The target is a bacterial co-chaperone DjlA N-terminal domain-containing protein.

Target sequence: MFEVSLENEFINELSQGSRSWLAKAIGVVILADGQVDNEELISLRAAISFLEDESEIVELVTAVKSRSKLDLGRIDERMDRAATIYFYLATVITINGRVTREEADLFKGIAGKLGLPPEYAKSVLQWASDVMKLNKQRNQLIKAAKELRPQYY

Starting nanobody, numbered sequentially along the chain: EVQLVESGGGLVQPGGSLRLSCAASGFTFSLYFMSWVRQAPGKGLEWIGRINMGGYTKYNPSLKSLVTISRDNSKNTLYLQMNSLRAEDTATYYCARNDPLTIDGPLGGLDYWGQGTTVTVSS

This is the structural model for those sequences.
């Protein structure tokens, strides 16, 4: 039930600078995990779709594949757009069903770059944690159904 | 399955113009770079240019003044406009998909190719 995604209309409303920032932010989140798996490659491919400049795409892809550090600056965005971006980044950081301490600390730091207050960032991180718990519970209930027998009423 | 189908080739007189199309299917077109490559009879492959997802282009310097590459992501279609054609432009023209994760020079990272469309420049 984790359904936050970025619509093409939202992406198209962002400035070129904001799209560049978003793509780099996804790269930063991918690099925080220390391993690149298939889900992270899907996220990277989505991130480069936000970019128009070929040199910027090559730079991002090279940095992620070589595990080079990416520097993420501040961004000046409308707070509702900043919040939308932050919720989306929460989907990227939680895609594997767990969040490391390093990823959580990085995620809190990203809120500062977006201009989001620390208490707001805590609320979003708590929301992301709760979604992961609910997804785990759903999976556990589905697995438990193997032991059920039909009961019609 | 990935499919790339070129069209628009044919006979054209010297000095003429021609627009080639490439219809793409079986993949998310907007997530890939696309290239045009040509091969004259009895010759090797010659890279024409590349277009990224957002429409920015990079061209073979020797062909830059003769060609324009464009794309329409809503139609999954790649285009090549060619002007002031000469007999030496007679070739089979290929559409090819470029994975942005594997780009390596003009011809590196081209993972799927069309069947080609033939352009003949002759009186």
């Amino acid at each position: 039930m984790f359904e936050v995604s970025l619509e093409n209309e939202f992406i198209n409303e962002l400035s070129q600078g904001s799209r560049s920032w978003l793509a780099k932010a996804i790269g930063v989140v991918i690099l925080a995990d220390g391993q690149v798996d298939n889900e992270e490659l899907i996220s990277l491919r989505a991130a480069i779709s936000f970019l128009e400049d070929e040199s910027e795409i090559v730079e991002l892809v090279t940095a992620v594949k070589s595990r080079s550090k990416l520097d993420l600056g501040r961004i000046d965005e409308r707070m509702d757009r900043a919040a939308t971006i932050y919720f989306y980044l929460a989907t990227v950081i939680t895609i594997n069903g767990r969040v490391t301490r390093e990823e959580a600390d990085l995620f809190k730091g990203i809120a500062g770059k977006l201009g989001l207050p620390p208490e707001y960032a805590k609320s979003v991180l708590q929301w992301a944690s709760d979604v992961m718990k609910l997804n785990k519970q759903r999976n556990q209930l589905i697995k438990a159904a193997k032991e059920l027998r039909p009961q019609y009423y | 399955e990935v499919q790339l189908v070129e069209s628009g080739g044919g006979l054209v007189q010297p000095g003429g113009s021609l627009r080639l199309s490439c219809a793409a299917s079986g993949f998310t077109f907007s997530l890939y770079f696309m290239s045009w490559v040509r091969q004259a009879p009895g010759k090797g492959l010659e890279w024409i240019g590349r277009i990224n997802m957002g429409g920015y282009t990079k061209y073979n310097p020797s062909l830059k003044s003769l060609v324009t590459i464009s794309r329409d992501n809503s139609k999954n279609t790649l285009y090549l406009q060619m002007n002031s054609l000469r007999a030496e432009d007679t070739a089979t023209y290929y559409c090819a998909r470029n994975d942005p994760l594997t780009i390596d020079g003009p011809l590196g990272g081209l993972d799927y190719w069309g069947q080609g469309t033939t352009v003949t420049v002759s009186s």

All structures and binding outcomes here are computed predictions, and none has been checked by experiment.

What happens with leucine in place of Ile103, in the binder's CDR3? Predicted binding is improved, and this variant becomes the running best. The starting design cannot be placed reliably on the target, whereas the variant docks with Leu103 just grazing the target's Val58. So light a contact does not by itself explain the gain.

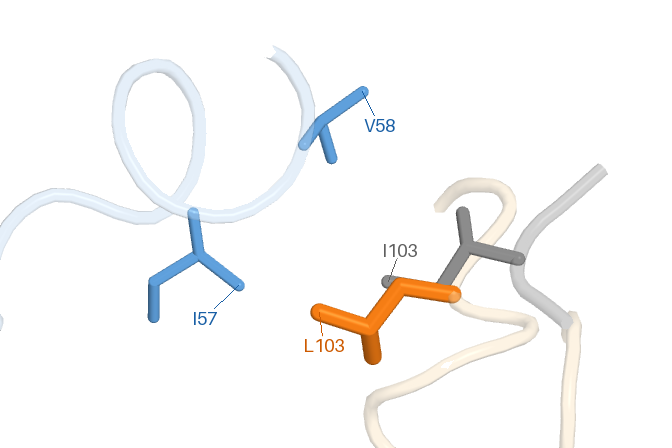
Leucine (new, orange) in place of Ile103 (old, gray), with the target's Ile57 and Val58 in blue. Only one of the repeated predictions is pictured each time, with dashes for its possible hydrogen bonds; the text counts only contacts that most of the models share.

How does leucine in place of Tyr32, in CDR1, fare? It reduces predicted binding, so tyrosine stays. Tyr32 only brushes the target's Arg45, yet with leucine the binder has no dependable position. The aromatic ring or its hydroxyl may matter more than that faint contact suggests.

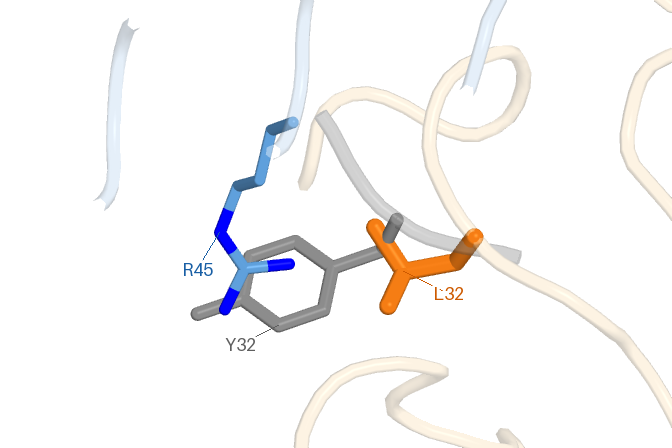
Leucine in place of Tyr32, with the target's Arg45.

What does valine in place of Met53 do in CDR2? Predicted binding is greatly improved, and the substitution is carried forward. Methionine lies against the target's Arg45, Ile48 and Ser49. Valine rests on the target's Ser49 and Phe50, and its backbone hydrogen-bonds to that of Ser49.

Nearby, the binder gains a backbone hydrogen bond from Leu31 to Ser49, packing of Phe33 against Ser49, and a hydrogen bond from Asn52 to the Phe50 backbone. The shorter side chain probably lets CDR1 and CDR2 settle closer to the end of this target helix.

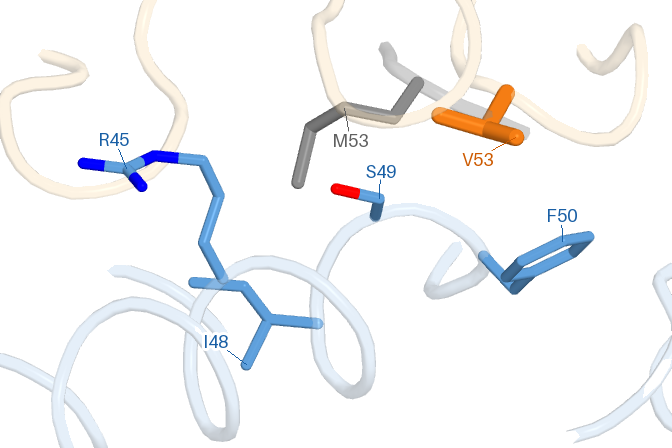
Valine in place of Met53, with the target's Arg45, Ile48, Ser49 and Phe50.

What about histidine in place of Leu31 in CDR1, together with phenylalanine in place of Leu107 in CDR3? The pair improves predicted binding, and both join the running best. Leu31 touches the target's Arg45 and Ala46 and bonds to Ser49, while His31 keeps only the Ala46 contact. Binder position 107 makes no lasting target contact with either side chain.

Elsewhere, the binder's Tyr32 gains a hydrogen bond to Arg45, and its Leu101 trades the target's Val61 for Ile48. These adjustments may explain the gain, but neither substitution can be credited alone.

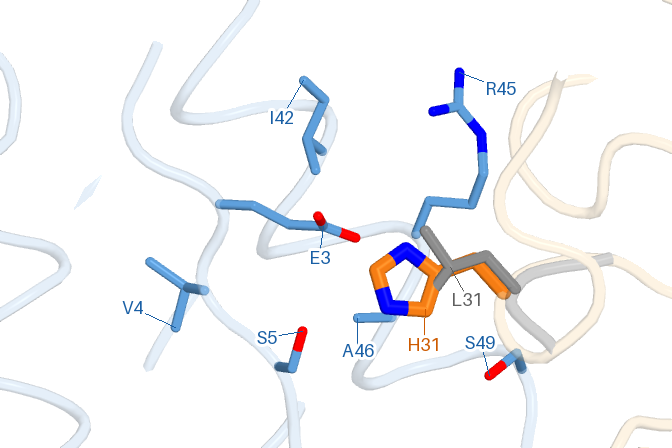
Histidine in place of Leu31, with target residues including Arg45, Ala46 and Ser49.

What follows from isoleucine in place of the binder's His31? Predicted binding is sharply reduced, and histidine is kept. Where histidine sits against the target's Ala46, isoleucine only skims Arg45, Ala46 and Ser49. The binder also loses the bond from Tyr32 to Arg45 and the packing of Leu101 on Ile48, which suggests that position 31 influences how other residues seat.

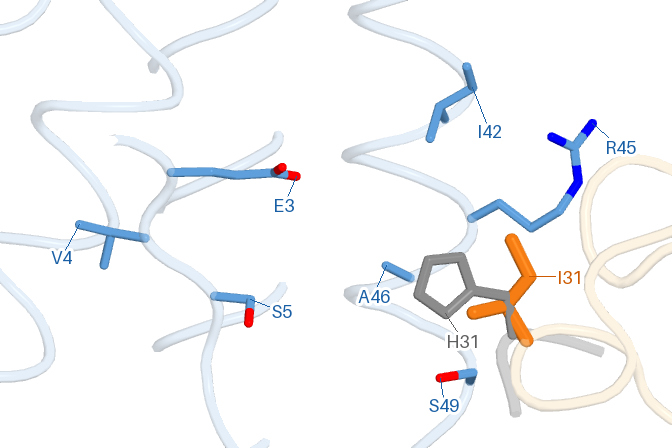
Isoleucine in place of His31, with target residues including Arg45, Ala46 and Ser49.

How does the design respond to lysine in place of Asp99, in CDR3? Predicted binding is greatly reduced. Aspartate forms a salt bridge with the target's Arg45, and with lysine no reliable complex emerges. Bringing a positive charge up to the arginine probably turns attraction into repulsion, and the running best keeps Asp99.

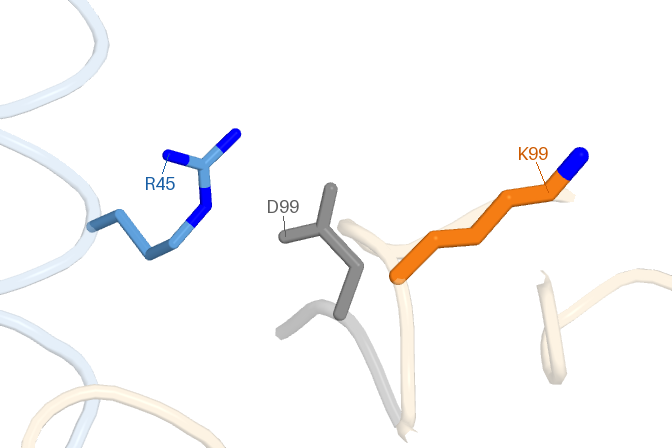
Lysine in place of Asp99, overlaid on the earlier design's pose, with the target's Arg45.

And tyrosine in place of Leu101, also in CDR3? This trial leaves predicted binding much reduced, so leucine stays. Leu101 nestles among the target's Leu41, Leu44, Arg45 and Ile48 and makes a backbone hydrogen bond to Lys65. The tyrosine variant cannot be docked with confidence, perhaps because a long ring with a polar tip fits this largely hydrophobic patch poorly.

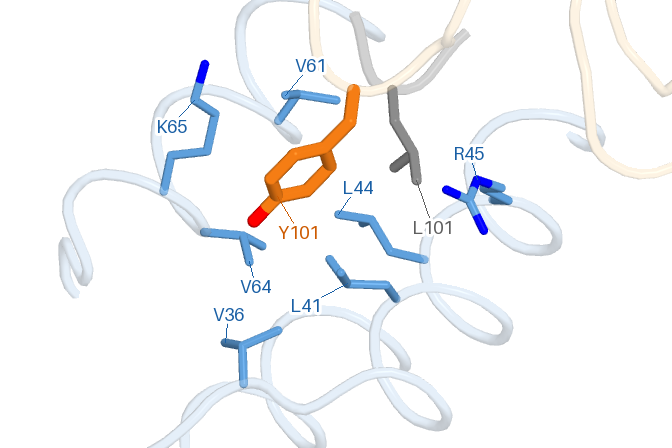
Tyrosine in place of Leu101, with target residues including Leu41, Leu44, Arg45 and Lys65.

What is the effect of glutamate in place of the binder's Asp99? Predicted binding is strongly reduced, and the substitution is dropped. The salt bridge to the target's Arg45 survives, but the binder's Tyr32 loses its hydrogen bond and packing with that arginine, and His31 leaves the target's Ala46. Charge alone seems insufficient, since glutamate's extra methylene may disturb the arrangement around Arg45.

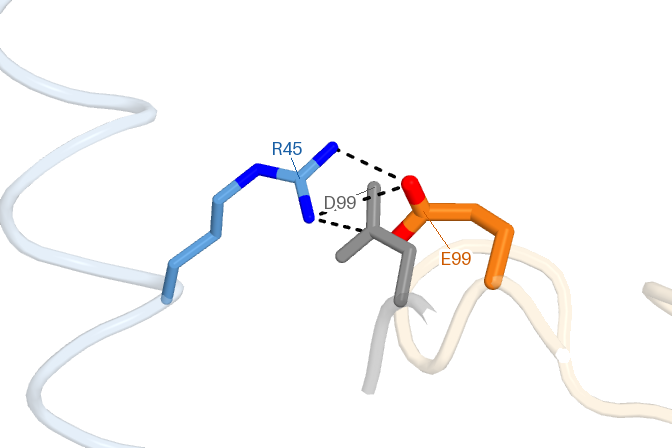
Glutamate in place of Asp99, with the target's Arg45.

What comes of glycine in place of the binder's Leu101? The result is a large reduction in predicted binding, and the running best stands. Glycine has no side chain to cover the target's Leu41, Leu44 and Ile48, and the binder finds no settled position. Lost hydrophobic contact and a more flexible loop are both plausible causes.

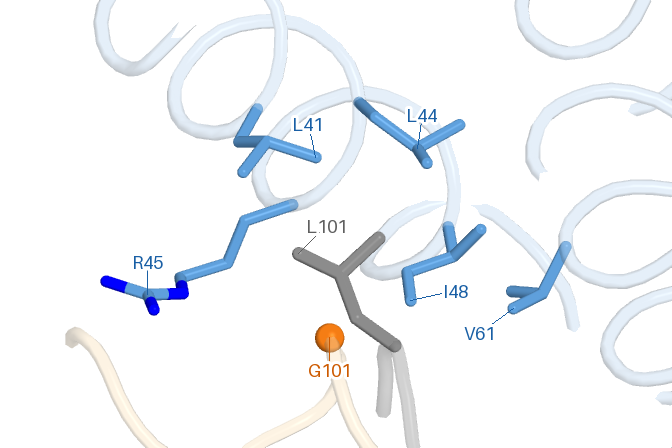
Glycine in place of Leu101, with the target's Leu41, Leu44, Arg45, Ile48 and Val61.

How does methionine in place of Gly54, in CDR2, turn out? Predicted binding is reduced, so glycine remains. Glycine lightly touches the target's Ser49 and Phe50, while methionine presses against Ile11, Asn12 and Phe50. However, the binder's Asn52 loses its bond to the Phe50 backbone, and its Val53 no longer rests on Phe50. The added contact apparently does not repay what the neighbours give up.

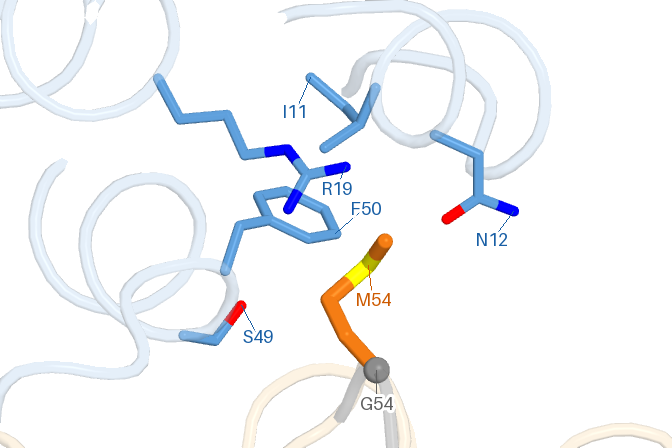
Methionine in place of Gly54, with target residues including Ile11, Asn12, Ser49 and Phe50.

What if CDR3 takes both phenylalanine in place of Leu101 and proline in place of Leu103? Together they greatly reduce predicted binding, and neither is kept. Phe101 retains leucine's contacts and adds the target's Val61. Leu103 lies against the target's Glu54 and Ile57, whereas proline makes no consistent contact.

The binder shifts, losing the packing of Phe33 on the target's Ser49 and the hydrogen bonds from Asn52 and Val53 to the backbones of Phe50 and Ser49. Either the bulkier ring or proline's constrained backbone could be responsible.

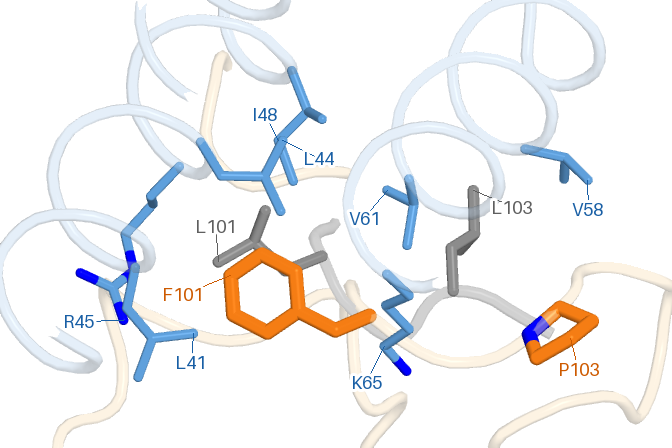
Phenylalanine in place of Leu101 and proline in place of Leu103, with target residues including Leu41, Ile48, Val58 and Val61.

What results from arginine in place of Tyr32 in CDR1 and lysine in place of Leu103 in CDR3? Predicted binding is much reduced, and the running best is retained. Tyrosine engages the target's Arg45 and leucine its Glu54 and Ile57, but the variant has no trustworthy placement. Arginine may repel Arg45, and lysine may suit Ile57 poorly, though the trial cannot separate these effects.

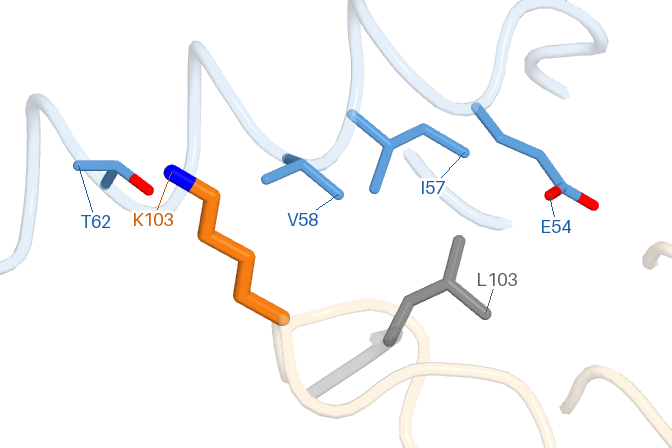
Lysine in place of Leu103, overlaid on the earlier design's pose, with the target's Glu54, Ile57, Val58 and Thr62.

How about arginine in place of the binder's Leu101? Predicted binding is severely reduced, and leucine is kept. Leucine's fit among the target's Leu41, Leu44 and Ile48 gives way to an uncertain docking. Burying a charge there is probably costly, and taken with tyrosine and glycine, this points to a site suited to a medium-sized nonpolar side chain.

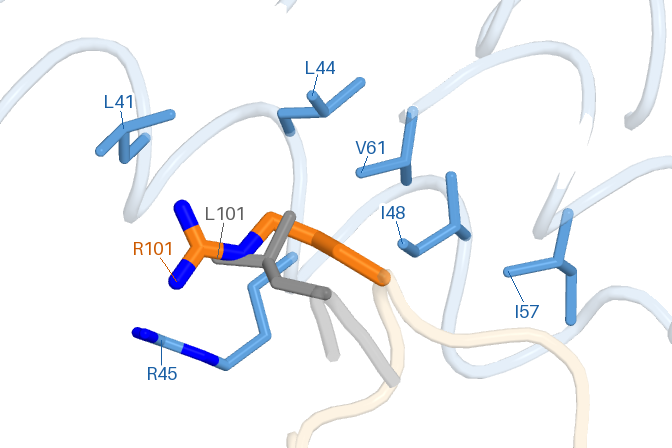
Arginine in place of Leu101, overlaid on the earlier design's pose, with target residues including Leu41, Leu44, Arg45 and Ile48.

What does aspartate in place of the binder's Tyr32 bring? It reduces predicted binding by a wide margin and is not carried forward. A salt bridge to the target's Arg45 replaces tyrosine's hydrogen bond and packing. Meanwhile, the binder's His31 and Phe33 come away from the target's Ala46 and Ser49, and Asn52 loses its bond to the target's Phe50 backbone. As the leucine variant also suggests, tyrosine's shape and hydroxyl may help position the binder.

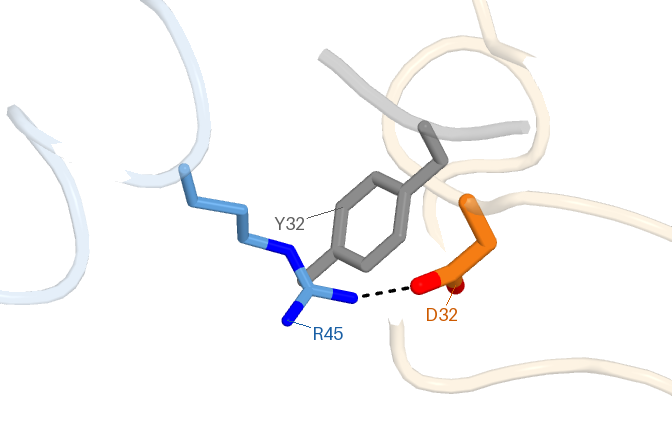
Aspartate in place of Tyr32, with the target's Arg45.

What happens with isoleucine in place of Phe33 in CDR1 and lysine in place of Asp99 in CDR3? Predicted binding is greatly reduced, and both are discarded. Phe33 covers the target's Ser49 and Ile57, and Asp99 pairs with its Arg45, but the variant yields no convincing complex. Lys99 alone has a similar outcome, so this trial says little about Ile33.

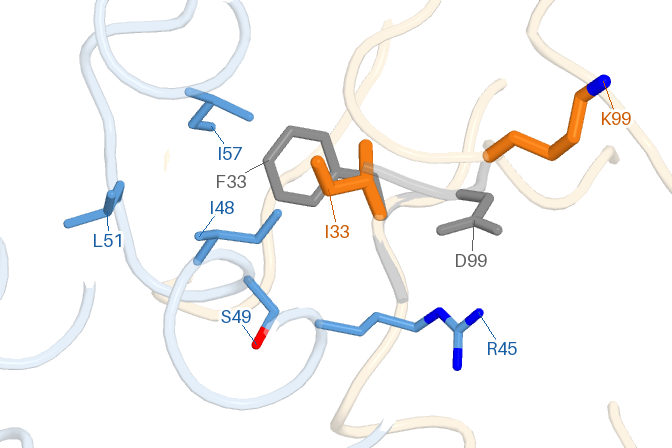
Isoleucine in place of Phe33 and lysine in place of Asp99, overlaid on the earlier design's pose, with target residues including Arg45, Ser49 and Ile57.

The best design overall carries histidine in place of Leu31, valine in place of Met53, leucine in place of Ile103 and phenylalanine in place of Leu107. Its predicted binding is greatly improved over the start, and its interface is modelled with moderate confidence.

Final nanobody: EVQLVESGGGLVQPGGSLRLSCAASGFTFSHYFMSWVRQAPGKGLEWIGRINVGGYTKYNPSLKSLVTISRDNSKNTLYLQMNSLRAEDTATYYCARNDPLTLDGPFGGLDYWGQGTTVTVSS

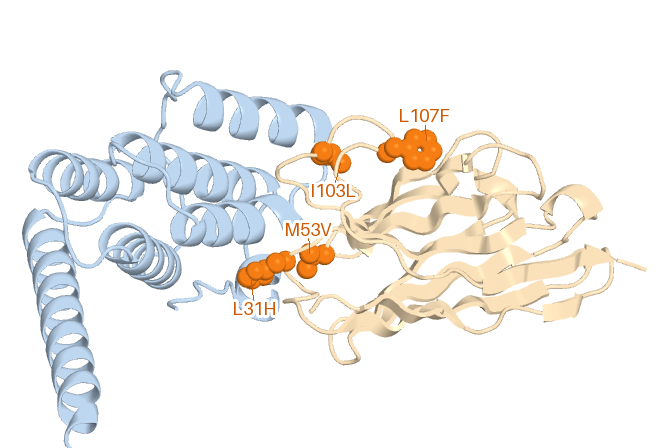
The final complex, with the target pale blue, the binder pale orange and side chains that differ from the start as orange spheres.

Against this target, the predictions favor a binder that surrounds the target's Arg45 with aspartate at 99, tyrosine at 32 and proline at 100, while histidine at 31 rests on the target's Ala46. They favor leucine at 101 for the target's Leu41, Leu44 and Ile48, and leucine at 103 and phenylalanine at 33 against its Ile57. In CDR2, compact valine at 53 and glycine at 54 appear to let binder residues 52 and 53 bond to the target backbone from Ser49 to Leu51. The binder's Arg50 and Lys58 form salt bridges with the target's Glu54, and its Tyr56 lies on the target's Glu52, though no trial tests these.

The predictions disfavor positive charge or extra length at binder position 99, isoleucine at 31, replacing the tyrosine at 32, and a tiny, polar or charged residue at 101. They also weigh against new contacts that come at the cost of CDR2's hydrogen bonds to the target backbone.